Minibinder mutations against an AraC effector-binding domain-containing protein

The target was an AraC effector-binding domain-containing protein from Bacillaceae.

Target sequence, possibly a single domain: MSKEVYMIGEIRTNNFSDKELFEKIESLWSKTNDLNIENDMKYGIYHHYESNYRGDYTLTVATETPVSNEKFVIPDQEYAVFECLQDEHSIGETWKKIWQLEEEKKLNRKYSLDFEKYYPDGKVEIHIVIL

Starting binder sequence: NTEEEAEFLKRLQIKMLRWIFRVLGIPPPEVDEDRIERTLRILERFARRLPPEKRPIARTGFRAIYLIIDELERAANQ

Predicted complex (target, then binder):
Amino acid sequence: MSKEVYMIGEIRTNNFSDKELFEKIESLWSKTNDLNIENDMKYGIYHHYESNYRGDYTLTVATETPVSNEKFVIPDQEYAVFECLQDEHSIGETWKKIWQLEEEKKLNRKYSLDFEKYYPDGKVEIHIVIL
Amino acid sequence: NTEEEAEFLKRLQIKMLRWIFRVLGIPPPEVDEDRIERTLRILERFARRLPPEKRPIARTGFRAIYLIIDELERAANQ
Repeated sequence: MSKEVYMIGEIRTNNFSDKELFEKIESLWSKTNDLNIENDMKYGIYHHYESNYRGDYTLTVATETPVSNEKFVIPDQEYAVFECLQDEHSIGETWKKIWQLEEEKKLNRKYSLDFEKYYPDGKVEIHIVIL
Repeated sequence: NTEEEAEFLKRLQIKMLRWIFRVLGIPPPEVDEDRIERTLRILERFARRLPPEKRPIARTGFRAIYLIIDELERAANQ
């Protein structure tokens, strides 16, 4: 079943070529500061991939609280879920493992959409659409 | 040209590391390219202590930094 969330903002960028990447990241997430959603689920949604993780992509930030009239639909897909454990694995190391599995052909990514789910307690899950 | 791409990525890596130090609120040490991954693991532990509103900024930044480091390592091993 798909899930509706409420869009806060988005950016279009590339990790290897966008000189404004860091300013865009800061600006994007800072839009959450005045919304009184500290205790809500937050989502970082990677979509509209130009190609794979090396290409251009859109990052949309959303939450479960109706802070806007702009809805985003997280589709009902098959997801491989990677949990970032607070005391064992960082989010960066978890993404590195995902890319490694993909390069080794042990994870077959669809590249339609992927998302990070940010829990209020600090837990992060990475949800990867697979074929 | 792979040499030009590698040089650009090295500059981007340095810019990203300086940026992440500022986000974490710590003074930038001299960056040792041979120890970058060890440094990143340490920095991610500091990020866990950030206020909740700053954590996604740091975490999204680390995602990009790890990609760039991984790409540089692949280029170096060819």

Nothing was measured at the bench; all structures and effects on binding were model predictions.

Trial 1 introduced L9F/L12F into binder helix 1 and was strongly disfavored by the calculation. Binder L9 had rested against target F16, and L12 against target F22. The variant could not be placed reliably on the target. The larger rings may have crowded this aromatic patch, although neither mutation was tested alone. The starting design remained the parent sequence, the best so far and the basis for the next comparison.

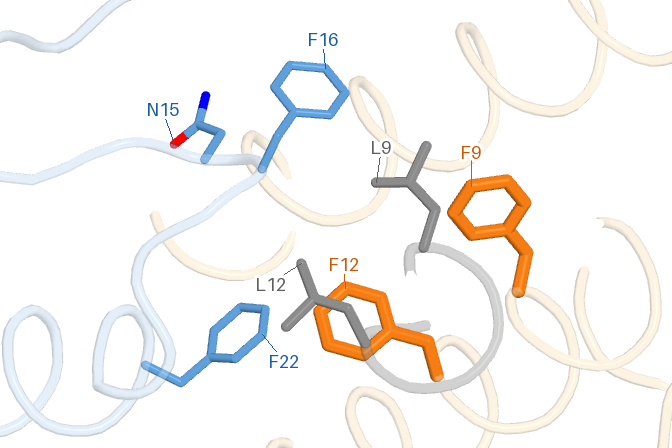
L9F/L12F near target N15, F16 and F22, with old side chains in gray, new ones in orange and target residues in blue. These views use one predicted model apiece and draw its polar contacts as dashes; the description keeps to bonds found in a majority of the models.

In trial 2, R63E in helix 3 was expected to reduce affinity sharply and was dropped. The arginine had lain against target Y46, W95 and W99, whereas the variant had no dependable binding geometry. A carboxylate is probably costly to bury among these aromatic rings.

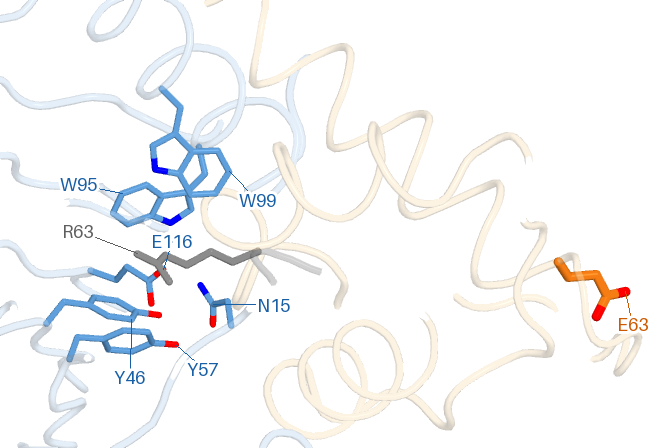
R63E laid onto the parent's pose, with target Y46, W95, W99 and E116.

Trial 3 tested E44Y in helix 2, which the calculation heavily disfavored. Binder E44 had hydrogen bonded to target S90 and the backbone of target G92. With tyrosine, the model found no convincing complex, perhaps because the ring did not fit so close to the target backbone. E44 stayed.

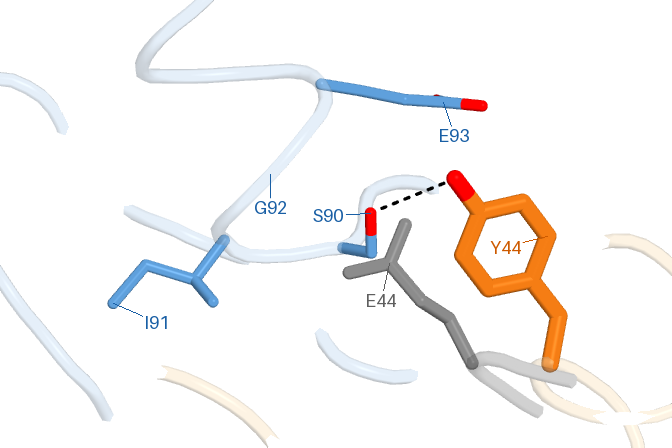
E44Y beside target S90, I91, G92 and E93.

Trial 4, A64Q in helix 3, was expected to reduce affinity and was not kept. The alanine had only grazed target N15 and L21. Glutamine hydrogen bonded to N15 and pressed against target L21 and F22, while binder Y66 and E73 gained contacts with target K96. These gains did not explain the result, though the space may suit a small residue.

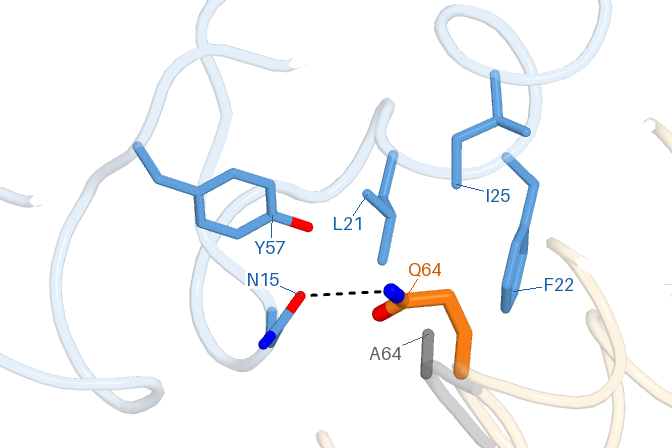
A64Q among target N15, L21 and F22.

Trial 5 made L67A in helix 3. The calculation favored it, and it became the parent sequence. Leucine had touched target N15, F16, Y53 and W99, of which alanine kept F16 and W99. Binder D70 gained a hydrogen bond to target Y53, and binder Y66 and E73 engaged target K96, while binder F8, L12 and K15 lost contacts. Removing the leucine may have let helix 3 settle more comfortably.

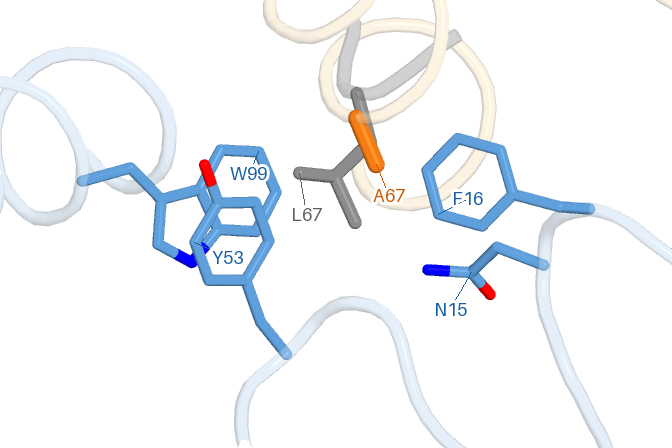
L67A with target N15, F16, Y53 and W99.

For M16H in helix 1, trial 6 predicted a large reduction in affinity, so the parent sequence stood. Methionine had leaned on target F22, and the histidine variant could not be positioned with confidence. A flexible, nonpolar chain probably suits that phenyl ring better than a rigid, polar imidazole does.

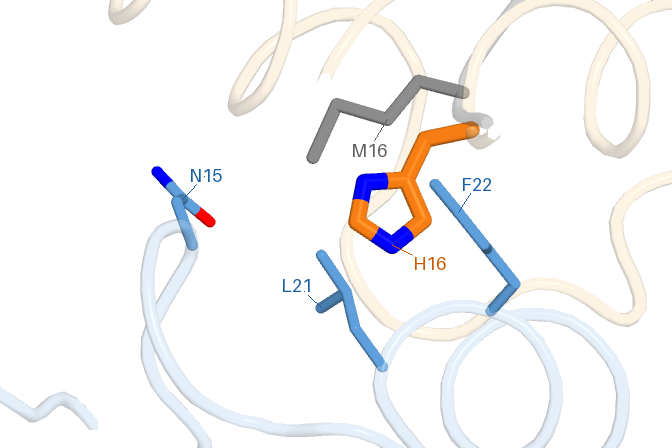
M16H superimposed on the parent's pose, near target N15, L21 and F22.

Trial 7 combined A67L/E71Q/E73N in helix 3 and was strongly disfavored by the calculation. Binder L67 recovered its earlier contacts. At position 71, a salt bridge to target R54 became a hydrogen bond, and position 73 lost its salt bridge to target K96. Binder D70 and R74 also lost hydrogen bonds to target Y53. Reversing trial 5 and removing the charge pairs may both have contributed, and the set was discarded.

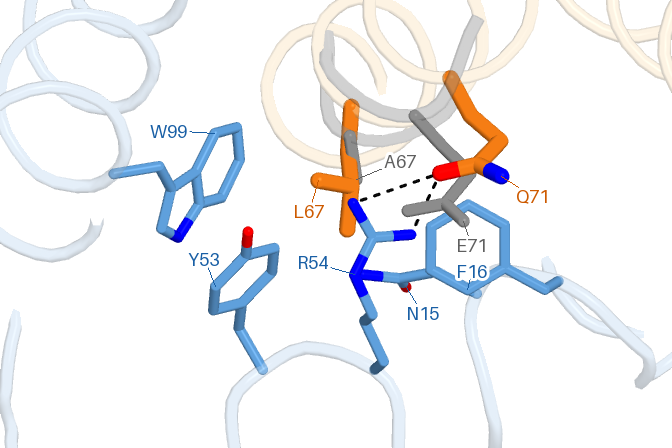
A67L and E71Q near target F16, Y53, R54 and W99.

Trial 8 placed P56Y near the start of helix 3. It was expected to enhance affinity and was carried forward. Proline had contacted target W29, and tyrosine extended that contact to target K42 and Y118. Nearby, binder E53 gained contact with target S30 and a hydrogen bond to target N33. The broad ring plausibly covered surface that proline had left open.

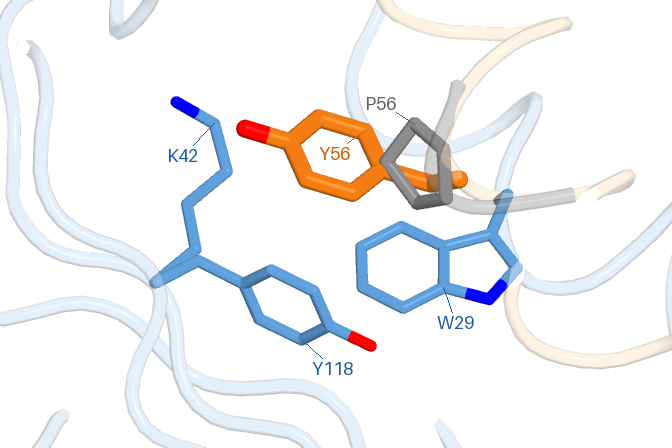
P56Y against target W29, K42 and Y118.

In trial 9, the helix 3 mutation E73Q was disfavored by the calculation and set aside. The salt bridge to target K96 gave way to a hydrogen bond. Because glutamine is about the size of glutamate, the comparison suggested that the negative charge itself was useful here.

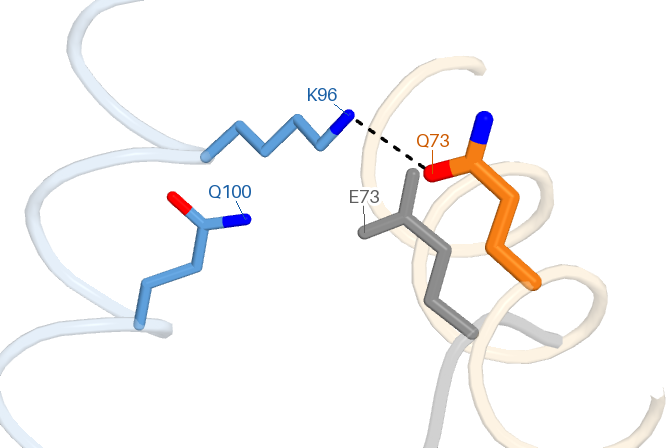
E73Q beside target K96 and Q100.

Trial 10, F46E/I68V/D70F, was expected to enhance affinity, and all three mutations entered the parent sequence. In helix 3, D70 had touched target W99 and hydrogen bonded to target Y53. Phenylalanine instead spread across target Y53, K96, W99 and Q100, while binder E71 gained a hydrogen bond to Y53 and binder R74 lost one. Position 68 stayed against target F16, and position 46 in helix 2 made no lasting contact either way. The added aromatic packing was a plausible contributor, but no variant isolated it.

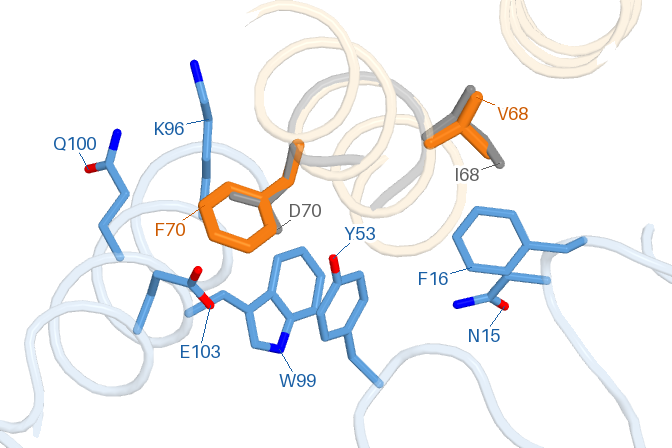
I68V and D70F with target F16, Y53, K96, W99 and Q100.

Trial 11 tried N77R at the end of helix 3, with little change in predicted affinity, and it was not adopted. Asparagine had had no steady partner, whereas arginine formed a salt bridge with target E103. Binder R74 lost its own bridge to E103, so one arginine may simply have substituted for the other.

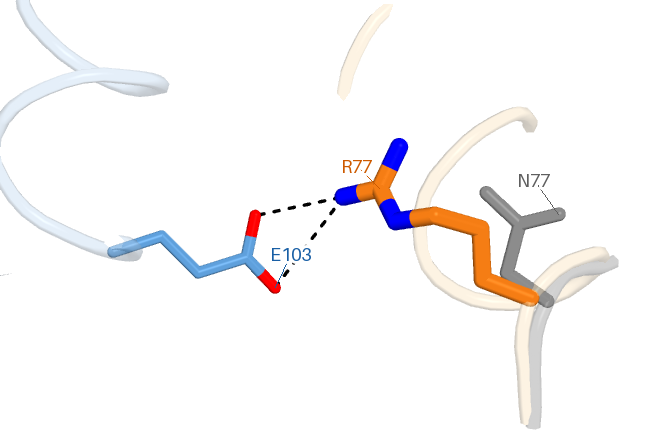
N77R next to target E103.

Q13L/R55K followed in trial 12. The calculation favored the pair, and both were retained. In helix 3, R55 had made no persistent contact, but K55 lay against target E88 and formed a salt bridge with it. Position 13 in helix 1 stayed out of steady contact. Binder W19 shifted from target E26 toward target K19, E20 and L21, and binder E37 lost its bridge to target K96. The new charge pair or the wider rearrangement could have helped, and neither mutation could be credited alone.

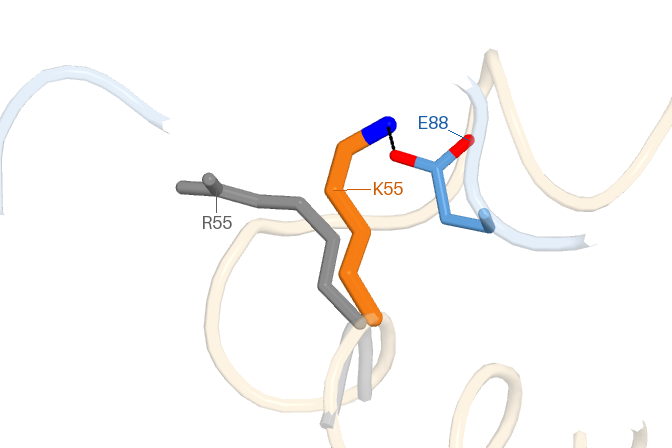
R55K next to target E88.

Trial 13 made I65L/R74I in helix 3 and left predicted affinity about the same, so the parent sequence was unchanged. Position 65 met target F22 with either side chain. Isoleucine at 74 gave up the salt bridge to target E103 and only brushed target Y53, R54 and E103, which suggested that this bridge added little.

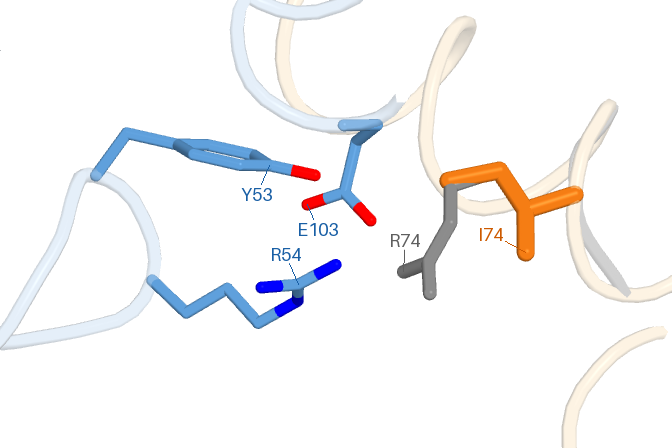
R74I near target Y53, R54 and E103.

In trial 14, A47I/I57E/E71D was expected to reduce affinity and was dropped. Position 47 in helix 2 lost its contact with target E88. In helix 3, I57 had lain against target E26 and W29. Glutamate kept those contacts and added target I25, but brought a negative charge close to E26. Binder D71 preserved the interactions of E71 with target F16, Y53 and R54. Repulsion at 57 was one possible cause, although binder R48 also ceded its salt bridge with target D87 to binder R59, and other contacts were lost.

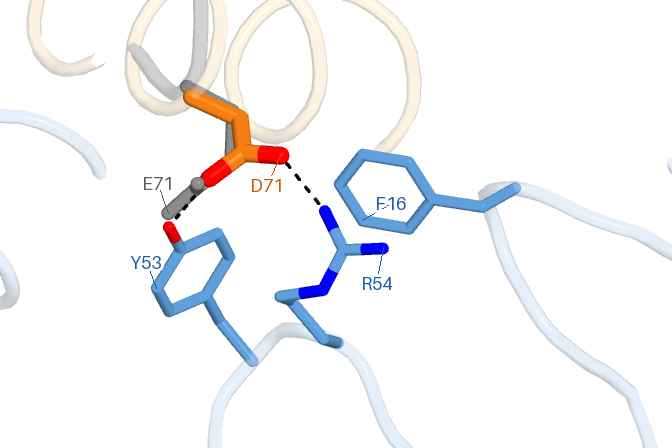
E71D with target F16, Y53 and R54.

Trial 15 combined E44K/Y56E/A67I, which the calculation neither favored nor disfavored. In helix 2, E44 had sat near the like charge of target E93, and lysine turned this into a salt bridge. In helix 3, E56 kept target W29 and Y118 but lost target K42, while I67 added target Y53 to the alanine's contacts. Gains and losses may have cancelled, and none of the mutations was kept.

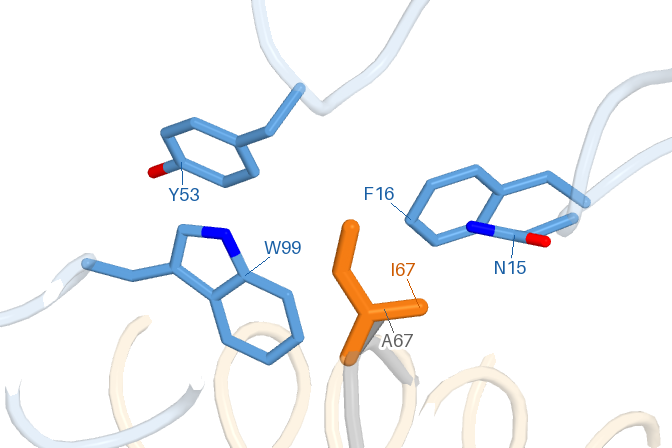
A67I among target N15, F16, Y53 and W99.

Trial 16 tested L12M in helix 1. It was disfavored by the calculation, and leucine stayed. Both side chains touched target F16, so the contacts offered no explanation for the difference.

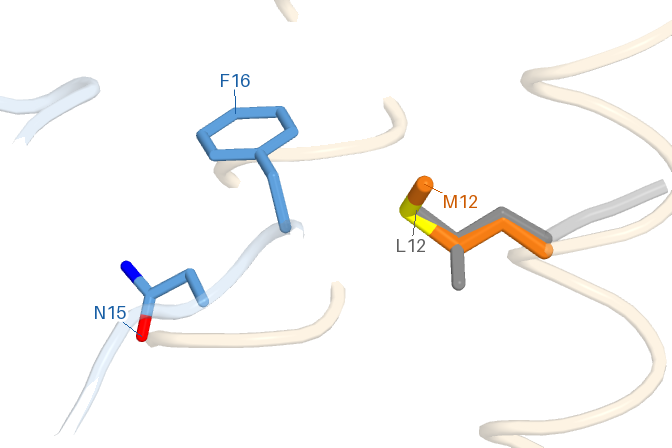
L12M beside target N15 and F16.

With R63A/R74M in helix 3, trial 17 was expected to leave affinity roughly unchanged, and the pair was not taken forward. Alanine barely reached target Y46, W95 and W99, the rings against which R63 had rested. Methionine at 74 still touched target E103 but could not form the salt bridge. Unless the mutations offset each other, neither arginine was essential, and the penalty in trial 2 more likely came from introducing an acid.

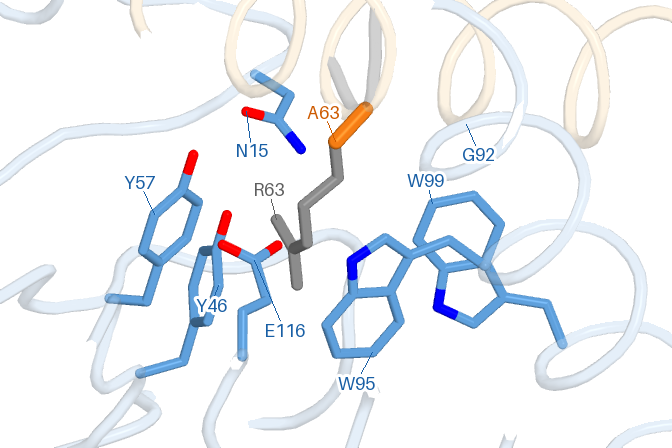
R63A near target Y46, G92, W95 and W99.

Trial 18, A67G in helix 3, was about neutral in the calculation, and alanine was retained. Alanine had contacted target N15, F16 and W99, while glycine only skimmed the latter two. Direct packing from this position therefore seemed to contribute little.

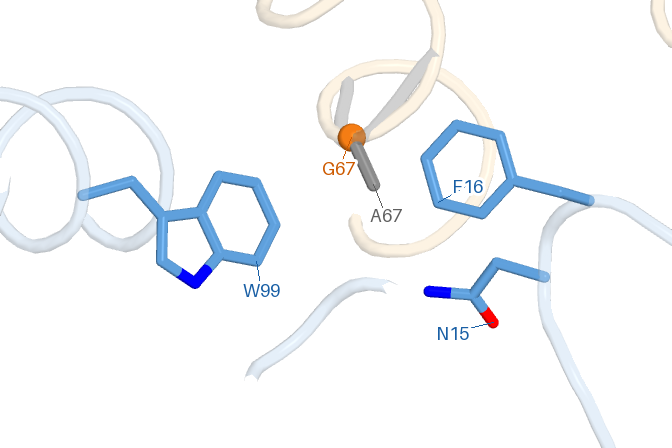
A67G with target N15, F16 and W99.

The best design overall came from trial 12 and carried Q13L/F46E/R55K/P56Y/L67A/I68V/D70F. The calculation strongly favored it over the starting design, and its interface was predicted with confidence.

Final binder sequence: NTEEEAEFLKRLLIKMLRWIFRVLGIPPPEVDEDRIERTLRILEREARRLPPEKKYIARTGFRAIYAVIFELERAANQ

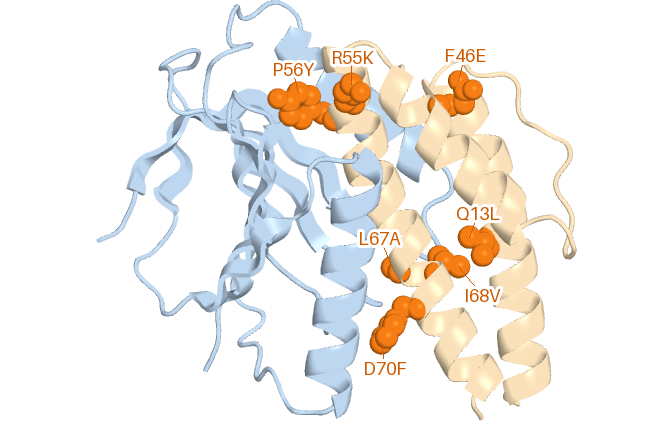
The whole final complex, with the target in pale blue, the binder in pale orange and side chains that differ from the start as orange spheres.

Taken together, the predictions favored an interface carried mainly by binder helix 3, with an aromatic residue toward each end. Tyrosine at 56, against target W29, K42 and Y118, was favored on its own. Phenylalanine at 70, against target Y53, K96, W99 and Q100, was favored as part of a set. Between them, alanine was preferred to glutamine at 64 and to leucine at 67, although 67 also tolerated glycine and, alongside other mutations, isoleucine. In helix 1, the model preferred the existing nonpolar residues, with L9 and L12 on target F16 and M16 on target F22.

Among the charge pairs, the predictions most clearly supported glutamate at 73 opposite target K96. An acid at 71 facing target R54 and lysine at 55 facing target E88 had support only from combined mutations, and salt bridges to target E103 appeared optional. The changes to avoid, according to the calculation, were glutamate at 63 among the target's aromatic rings, tyrosine at 44, histidine at 16, methionine at 12, paired phenylalanines at 9 and 12 and, less certainly, an acid at 57 beside target E26.